Reading a nanobody interface, change by change

The target is a DUF469 domain-containing protein from Pseudomonadota: MTTQRSRRLRKKLRVDEFQEMGFDFSVELKQPLDESQADALVDAFLDEVVIPRGLEFGGWINGGFICKAGRGSATDADREAVADWFKARAEVSDANVSPLVDAWH

The starting binder is a 125-residue nanobody: QLQLQESGPGLVKPSETLSLTCTVSGGSGFSSRYVYGWIRQPPGKGLEWIGHIDLSGNTYYNPSLENRVTISVDTSKNQFSLKLSSVTAADTAVYYCARLYQYRSFHPRGPRGYRGQGTLVTVSS

The target's site combines a helix bearing acidic Glu35 and Asp39 and hydrophobic Val42, Leu46, Val50 and Ile51, strands bearing Asp24, Glu56, Phe57 and Phe65, and a loop containing Gly59 and Trp60. Numbering is sequential along each chain, not by an antibody scheme. All structures and outcomes here are computed, and none has been measured. Each step builds on, and is compared with, the working design, the best so far.

Are N58T and R112Y likely to hurt the interaction? Result: No, they are predicted to help, and both are kept. Binder position 58 makes no steady contact either way. In CDR3, Tyr112 gives up arginine's backbone hydrogen bond to target Asn62, but packs against Asp24 as well as Gly63 and Gly64. That makes it the likelier contributor, though the pairing prevents firm credit.

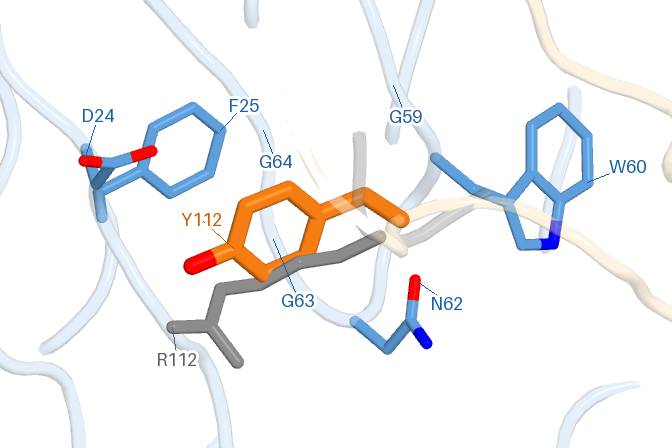
R112Y near target Asp24, Asn62, Gly63 and Gly64, with the old side chain gray, the new orange and the target blue. These views use one predicted model apiece and draw its polar contacts as dashes; the text follows the consensus of the predictions, so the two can differ.

Tighter or looser binding after Y34I and Y112S? Result: Looser, by prediction, so neither stays. Binder Tyr34 hydrogen-bonds to target Asp39 and rests against Trp60, while binder Tyr112 covers the glycine pair. With both rings replaced, the nanobody cannot be placed reliably.

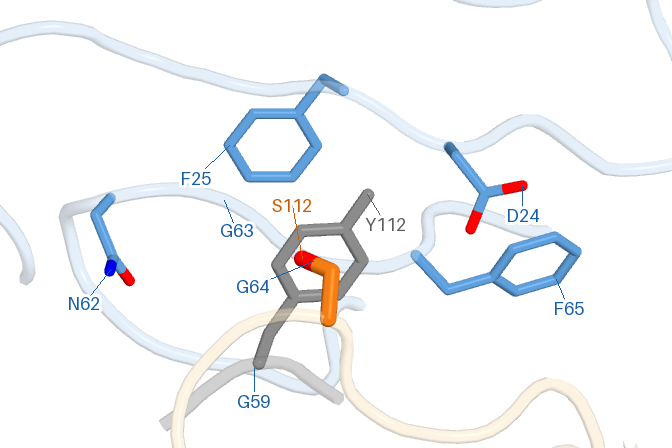
Y112S beside target Asp24, Gly63 and Gly64.

Is the variant with Y101H and Y103L worth pursuing? Result: No, its predicted binding is far worse. Binder Tyr101 lies against target Val42, Leu46, Phe57 and Trp60, and binder Tyr103 against target Leu46, Val50 and Ile51. Their backbones hydrogen-bond to those of target Gly59 and Phe57, respectively. The variant has no dependable placement, suggesting that this hydrophobic patch needs at least one of these large rings.

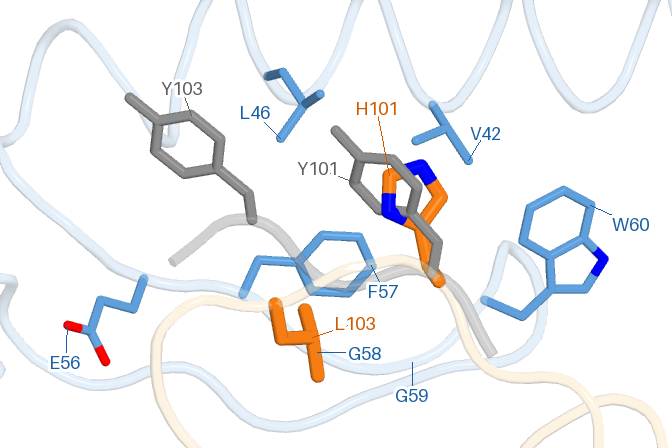
Y101H and Y103L, laid onto the earlier design's pose, with target Val42, Leu46, Phe57 and Trp60.

What's the binding outcome of Y103F and Y112E? Result: A predicted reduction, and both are dropped. Binder Phe103 preserves tyrosine's contacts, whereas Glu112 loses its hold and binder Arg109 leaves target Ala103. Suspicion falls on the glutamate, which brings negative charge near target Asp24.

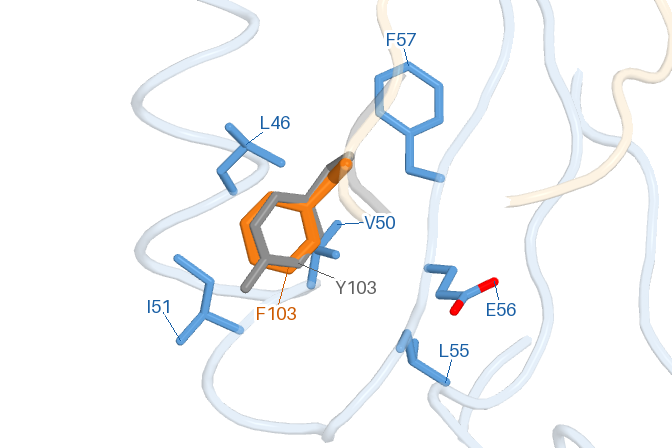
Y103F among target Leu46, Val50, Ile51 and Phe57.

Is the variant with S28Y and H107M better, worse or the same as the working design? Result: About the same in the prediction, and it is not adopted. Binder position 28 loses a hydrogen bond to target Glu35, and position 107 its packing against target Cys67 and Trp104. Those contacts appear dispensable here.

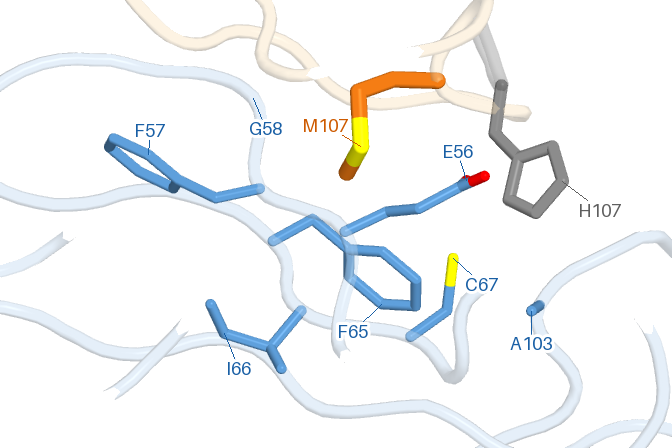
H107M near target Phe65, Cys67 and Ala103.

Are L100S, Y101W and H107M likely to hurt the interaction? Result: Yes, they are expected to, and none is kept. Binder Trp101 retains tyrosine's contacts, and Ser100 trades packing on target Gly59 for a hydrogen bond to its backbone. Binder Met107 leaves target Cys67 and Trp104, only grazing Glu56 and Phe65. The contacts single out no cause.

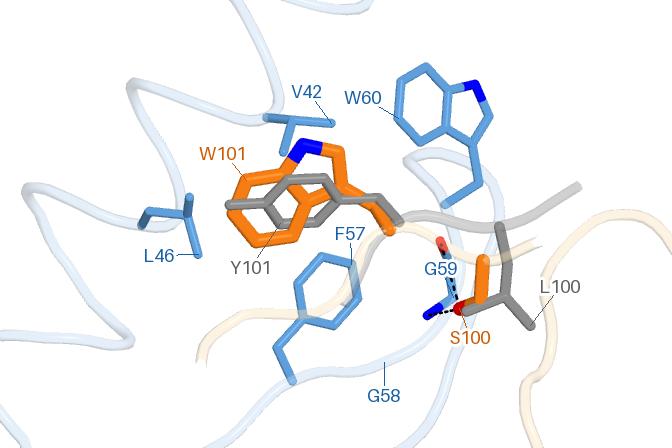
Y101W and L100S with target Leu46, Phe57, Gly59 and Trp60.

Tighter or looser after Y34N and R104Y? Result: Looser, as modelled, so the working design stands. Binder Tyr104 packs against target Glu56 as arginine does, but without the complementary charge. Binder Asn34 loses the bond to target Asp39 and scarcely reaches Trp60. Either loss could matter.

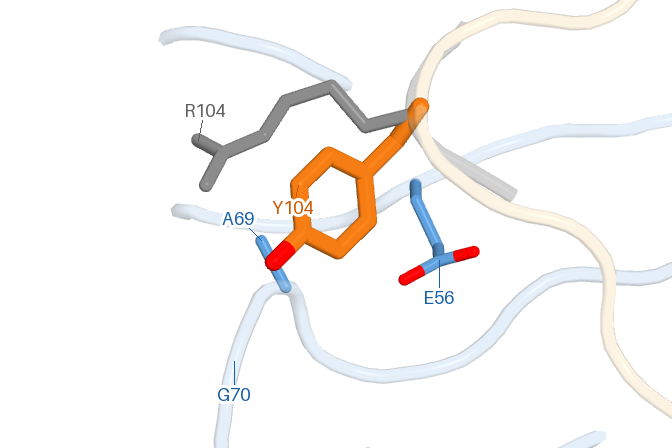
R104Y beside target Glu56 and Ala69.

Is the variant with Y103I and Y112S worth pursuing? Result: No, it is predicted to bind worse. Binder Ile103 loses the target helix and the backbone bond, merely brushing Phe57, while binder Ser112 makes no lasting contact. Both smaller side chains seem unable to cover what the rings cover.

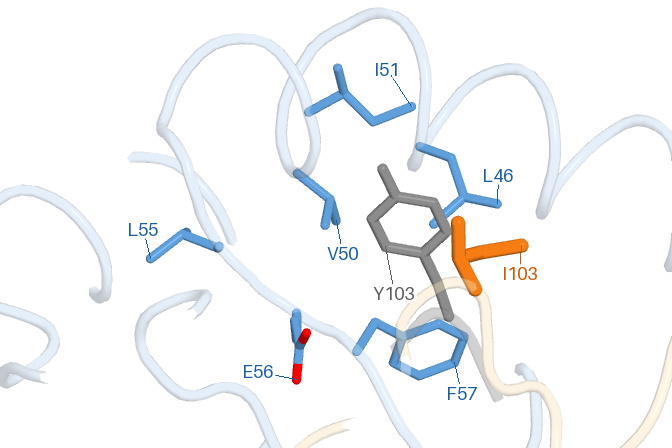
Y103I with target Leu46, Val50, Ile51 and Phe57.

What's the outcome of Y103H and R109K? Result: Reduced binding is predicted, and neither is retained. Binder His103, smaller and more polar than tyrosine, only skims target Leu46, Glu56 and Phe57. Binder Lys109 contacts target His105 in place of Phe65, Asp102 and Ala103. Both patches are disturbed, so the blame cannot be divided.

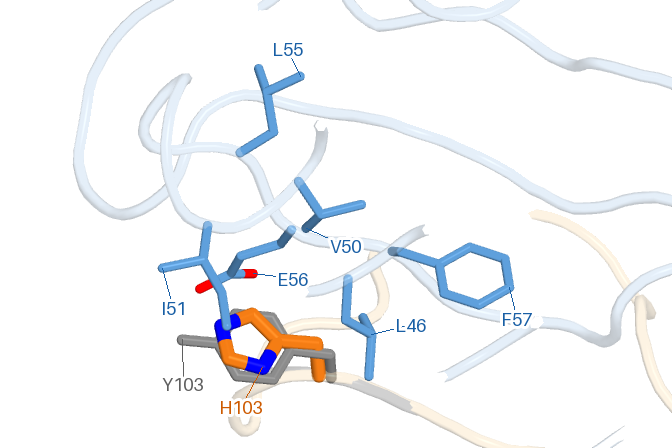
Y103H near target Leu46, Glu56 and Phe57.

Is Y101S better, worse or the same? Result: Far worse by prediction, and it is discarded. This change isolates binder Tyr101, and without it no convincing complex emerges. Serine could still offer a backbone bond to target Gly59, so the likely loss is the ring's burial against Val42, Leu46, Phe57 and Trp60.

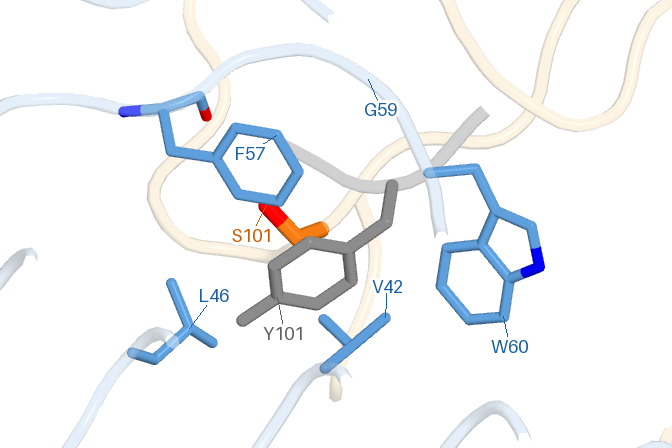
Y101S among target Val42, Leu46, Phe57 and Trp60.

Are Y101N and R104Y likely to hurt the interaction? Result: Yes, the predicted harm is large, and both are dropped. The nanobody's placement is again uncertain. A small polar residue at binder position 101 echoes the serine result, although removing the positive charge beside target Glu56 may contribute.

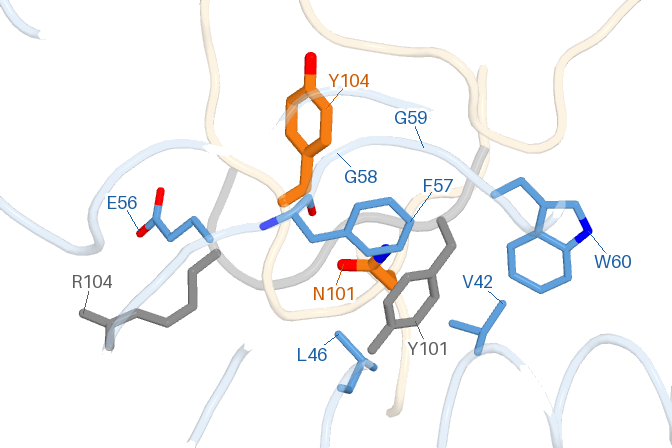
Y101N and R104Y with target Leu46, Glu56, Phe57 and Trp60.

Tighter or looser after R104K? Result: Neither, really, in the prediction, so binder Arg104 stays. Lysine also lies against target Glu56, suggesting that either long, positive side chain suits this acidic neighbour.

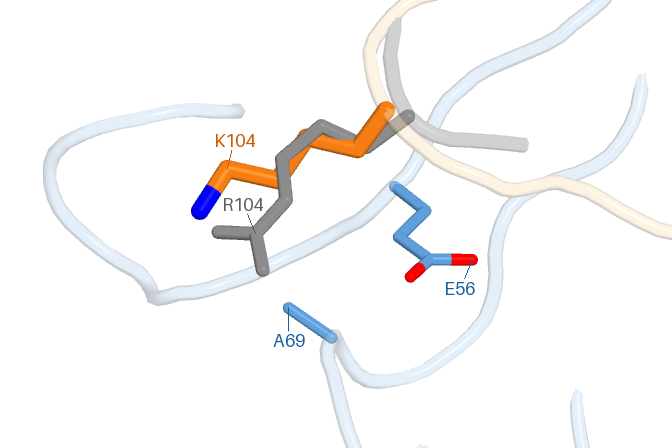
R104K beside target Glu56 and Ala69.

Is R33K worth pursuing? Result: Yes, it is predicted to bind better and joins the working design. In CDR1, binder Arg33 forms salt bridges with target Asp39 and Asp43, whereas the lysine has no consistent partner at this stage. The contacts do not explain the gain, a reminder that a modelled salt bridge need not be a net benefit.

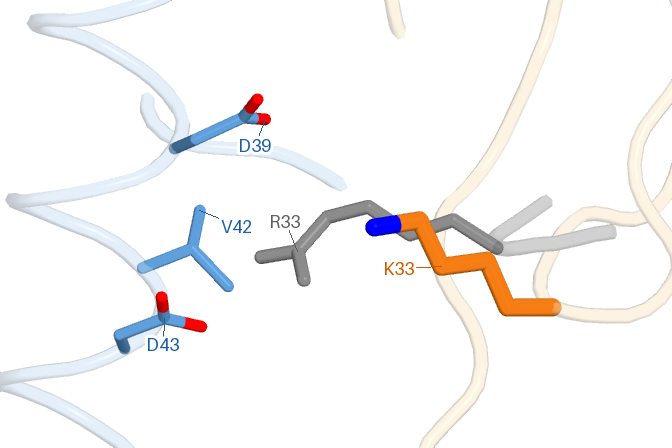
R33K near target Asp39, Val42 and Asp43.

What's the outcome of Y103I, S105T and Y112G? Result: A large predicted reduction, so none is kept. Binder Thr105 exchanges packing against target Phe57 for hydrogen bonding to Glu56, but binder Ile103 and Gly112 only glance off the surfaces the tyrosines cover. New polar contacts apparently cannot repay the lost packing.

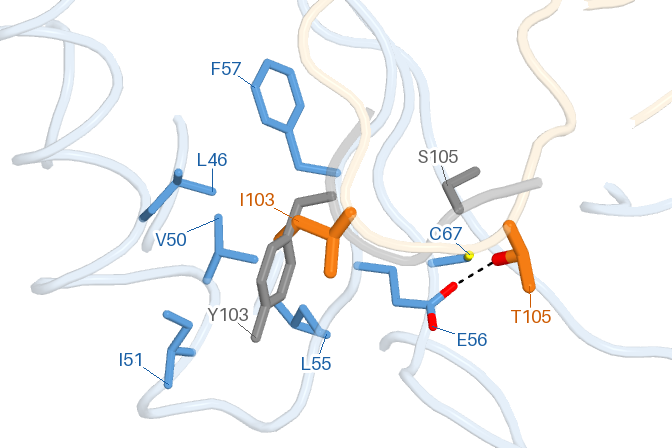
Y103I and S105T with target Leu46, Val50, Glu56 and Phe57.

Is the variant with F30M, Q102F and P111L better, worse or the same? Result: Better, as computed, and all three carry forward. Binder positions 30 and 111 have no steady contact before or after, and Phe102, like glutamine, just brushes target Phe57 and Gly58. The benefit may be indirect: binder Lys33 now meets target Trp60, and binder Ser28 and Ser105 gain hydrogen bonds to target Glu35 and Glu56, respectively. No one change can claim it.

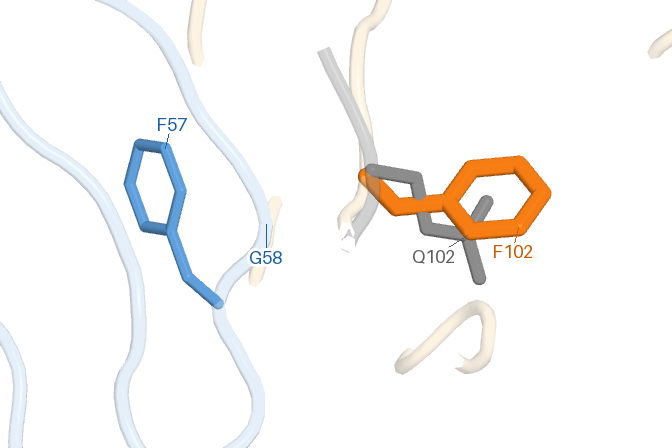
Q102F beside target Phe57 and Gly58.

Are S28G, Y103L and H107F likely to hurt the interaction? Result: Yes, severely by prediction, and they are set aside. Binder Leu103 loses tyrosine's close packing and backbone bond, and Gly28 loses hydrogen bonding to target Glu35. Binder Phe107 keeps target Phe65 but loses Ala103. The result fits a need for a large ring at binder position 103 without isolating it.

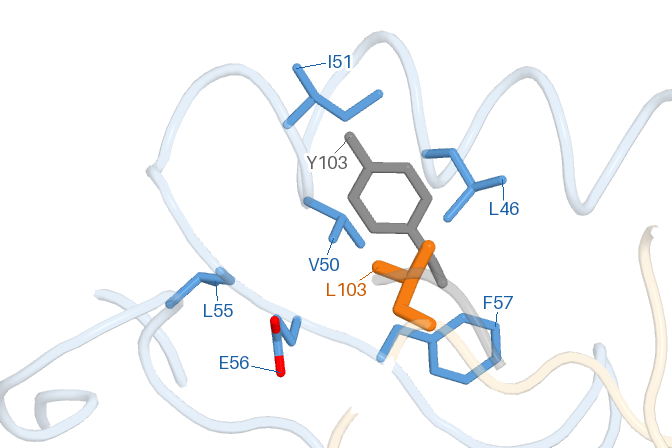
Y103L near target Val50, Leu55 and Phe57.

Tighter or looser after G29S and L100G? Result: Tighter, as modelled, and both are kept. Binder position 29 still has no steady contact, and Gly100 comes only lightly against target Gly59. Elsewhere some hydrogen bonds go, but binder Phe102 settles against target Gly58, binder Arg109 forms a salt bridge with target Asp24, and binder Gly113 hydrogen-bonds to target Asn62. Glycine's flexibility may let CDR3 seat differently, though the serine could also contribute.

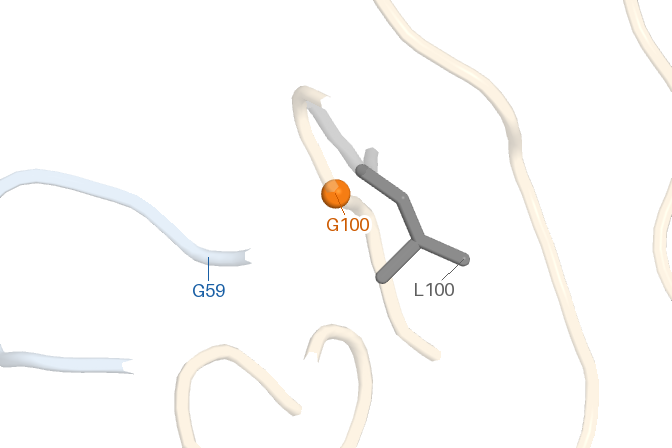
L100G beside target Gly59.

Is R109M worth pursuing? Result: No, it is expected to bind far worse. Binder Met109 keeps the packing against target Phe65 but cannot form the salt bridge with Asp24. As this is the only change, that charge pair probably matters a great deal.

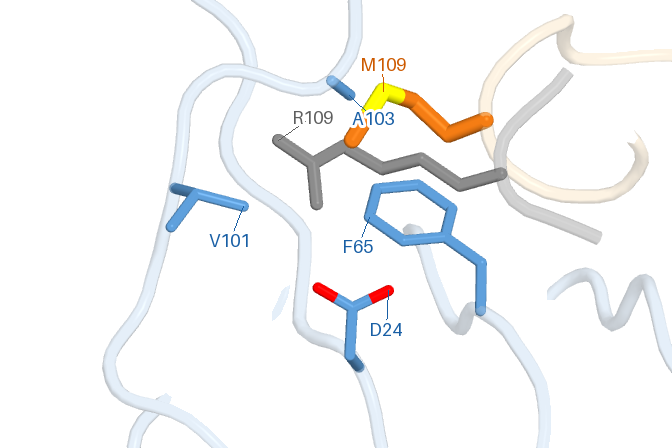
R109M with target Asp24, Phe65, Val101 and Ala103.

What's the binding outcome of K33W? Result: A large predicted reduction, so binder Lys33 stays. By now the lysine has a salt bridge with target Asp39 and rests against Trp60. Tryptophan keeps only the packing, and binder Gly113 and Tyr114 also lose target Asn62. Lost charge, added bulk or both may be responsible.

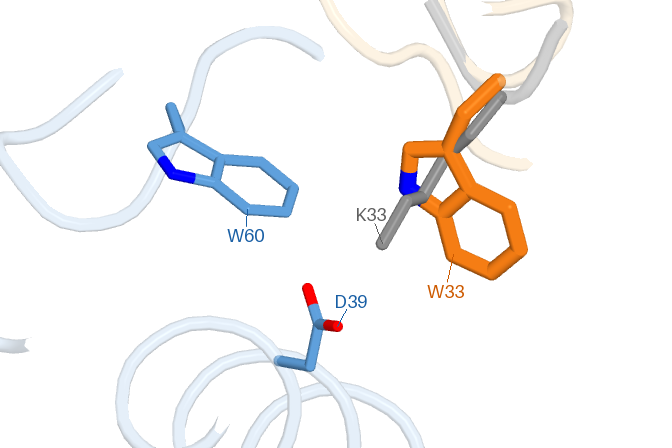
K33W beside target Asp39 and Trp60.

The best design overall carries G29S, F30M, R33K, N58T, L100G, Q102F, P111L and R112Y. It is predicted to bind far better than the start, with moderate confidence in its modelled interface.

Its sequence is: QLQLQESGPGLVKPSETLSLTCTVSGGSSMSSKYVYGWIRQPPGKGLEWIGHIDLSGTTYYNPSLENRVTISVDTSKNQFSLKLSSVTAADTAVYYCARGYFYRSFHPRGLYGYRGQGTLVTVSS

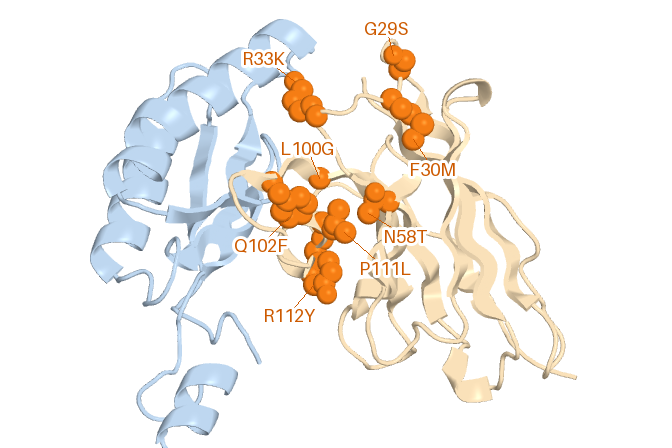
The whole final complex, with the target pale blue, the binder pale orange and side chains that differ from the start as orange spheres.

So what does this target want? The predictions favor large aromatic side chains at binder positions 101 and 103, covering the hydrophobic patch around target Leu46 while their backbones pair with Gly59 and Phe57. The evidence is direct for binder Tyr101. Tyr103 is only ever changed in company, and phenylalanine preserves its contacts.

Around that core, they favor binder Arg109 facing target Asp24, binder Lys33 near target Asp39, and arginine or lysine at binder position 104 beside target Glu56. Combined changes also support binder Tyr34, Tyr112 and Gly100, less decisively. They argue against small polar residues at binder position 101, aliphatic residues or histidine at 103, and exchanging the positive charge at 33 or 109 for a hydrophobic side chain.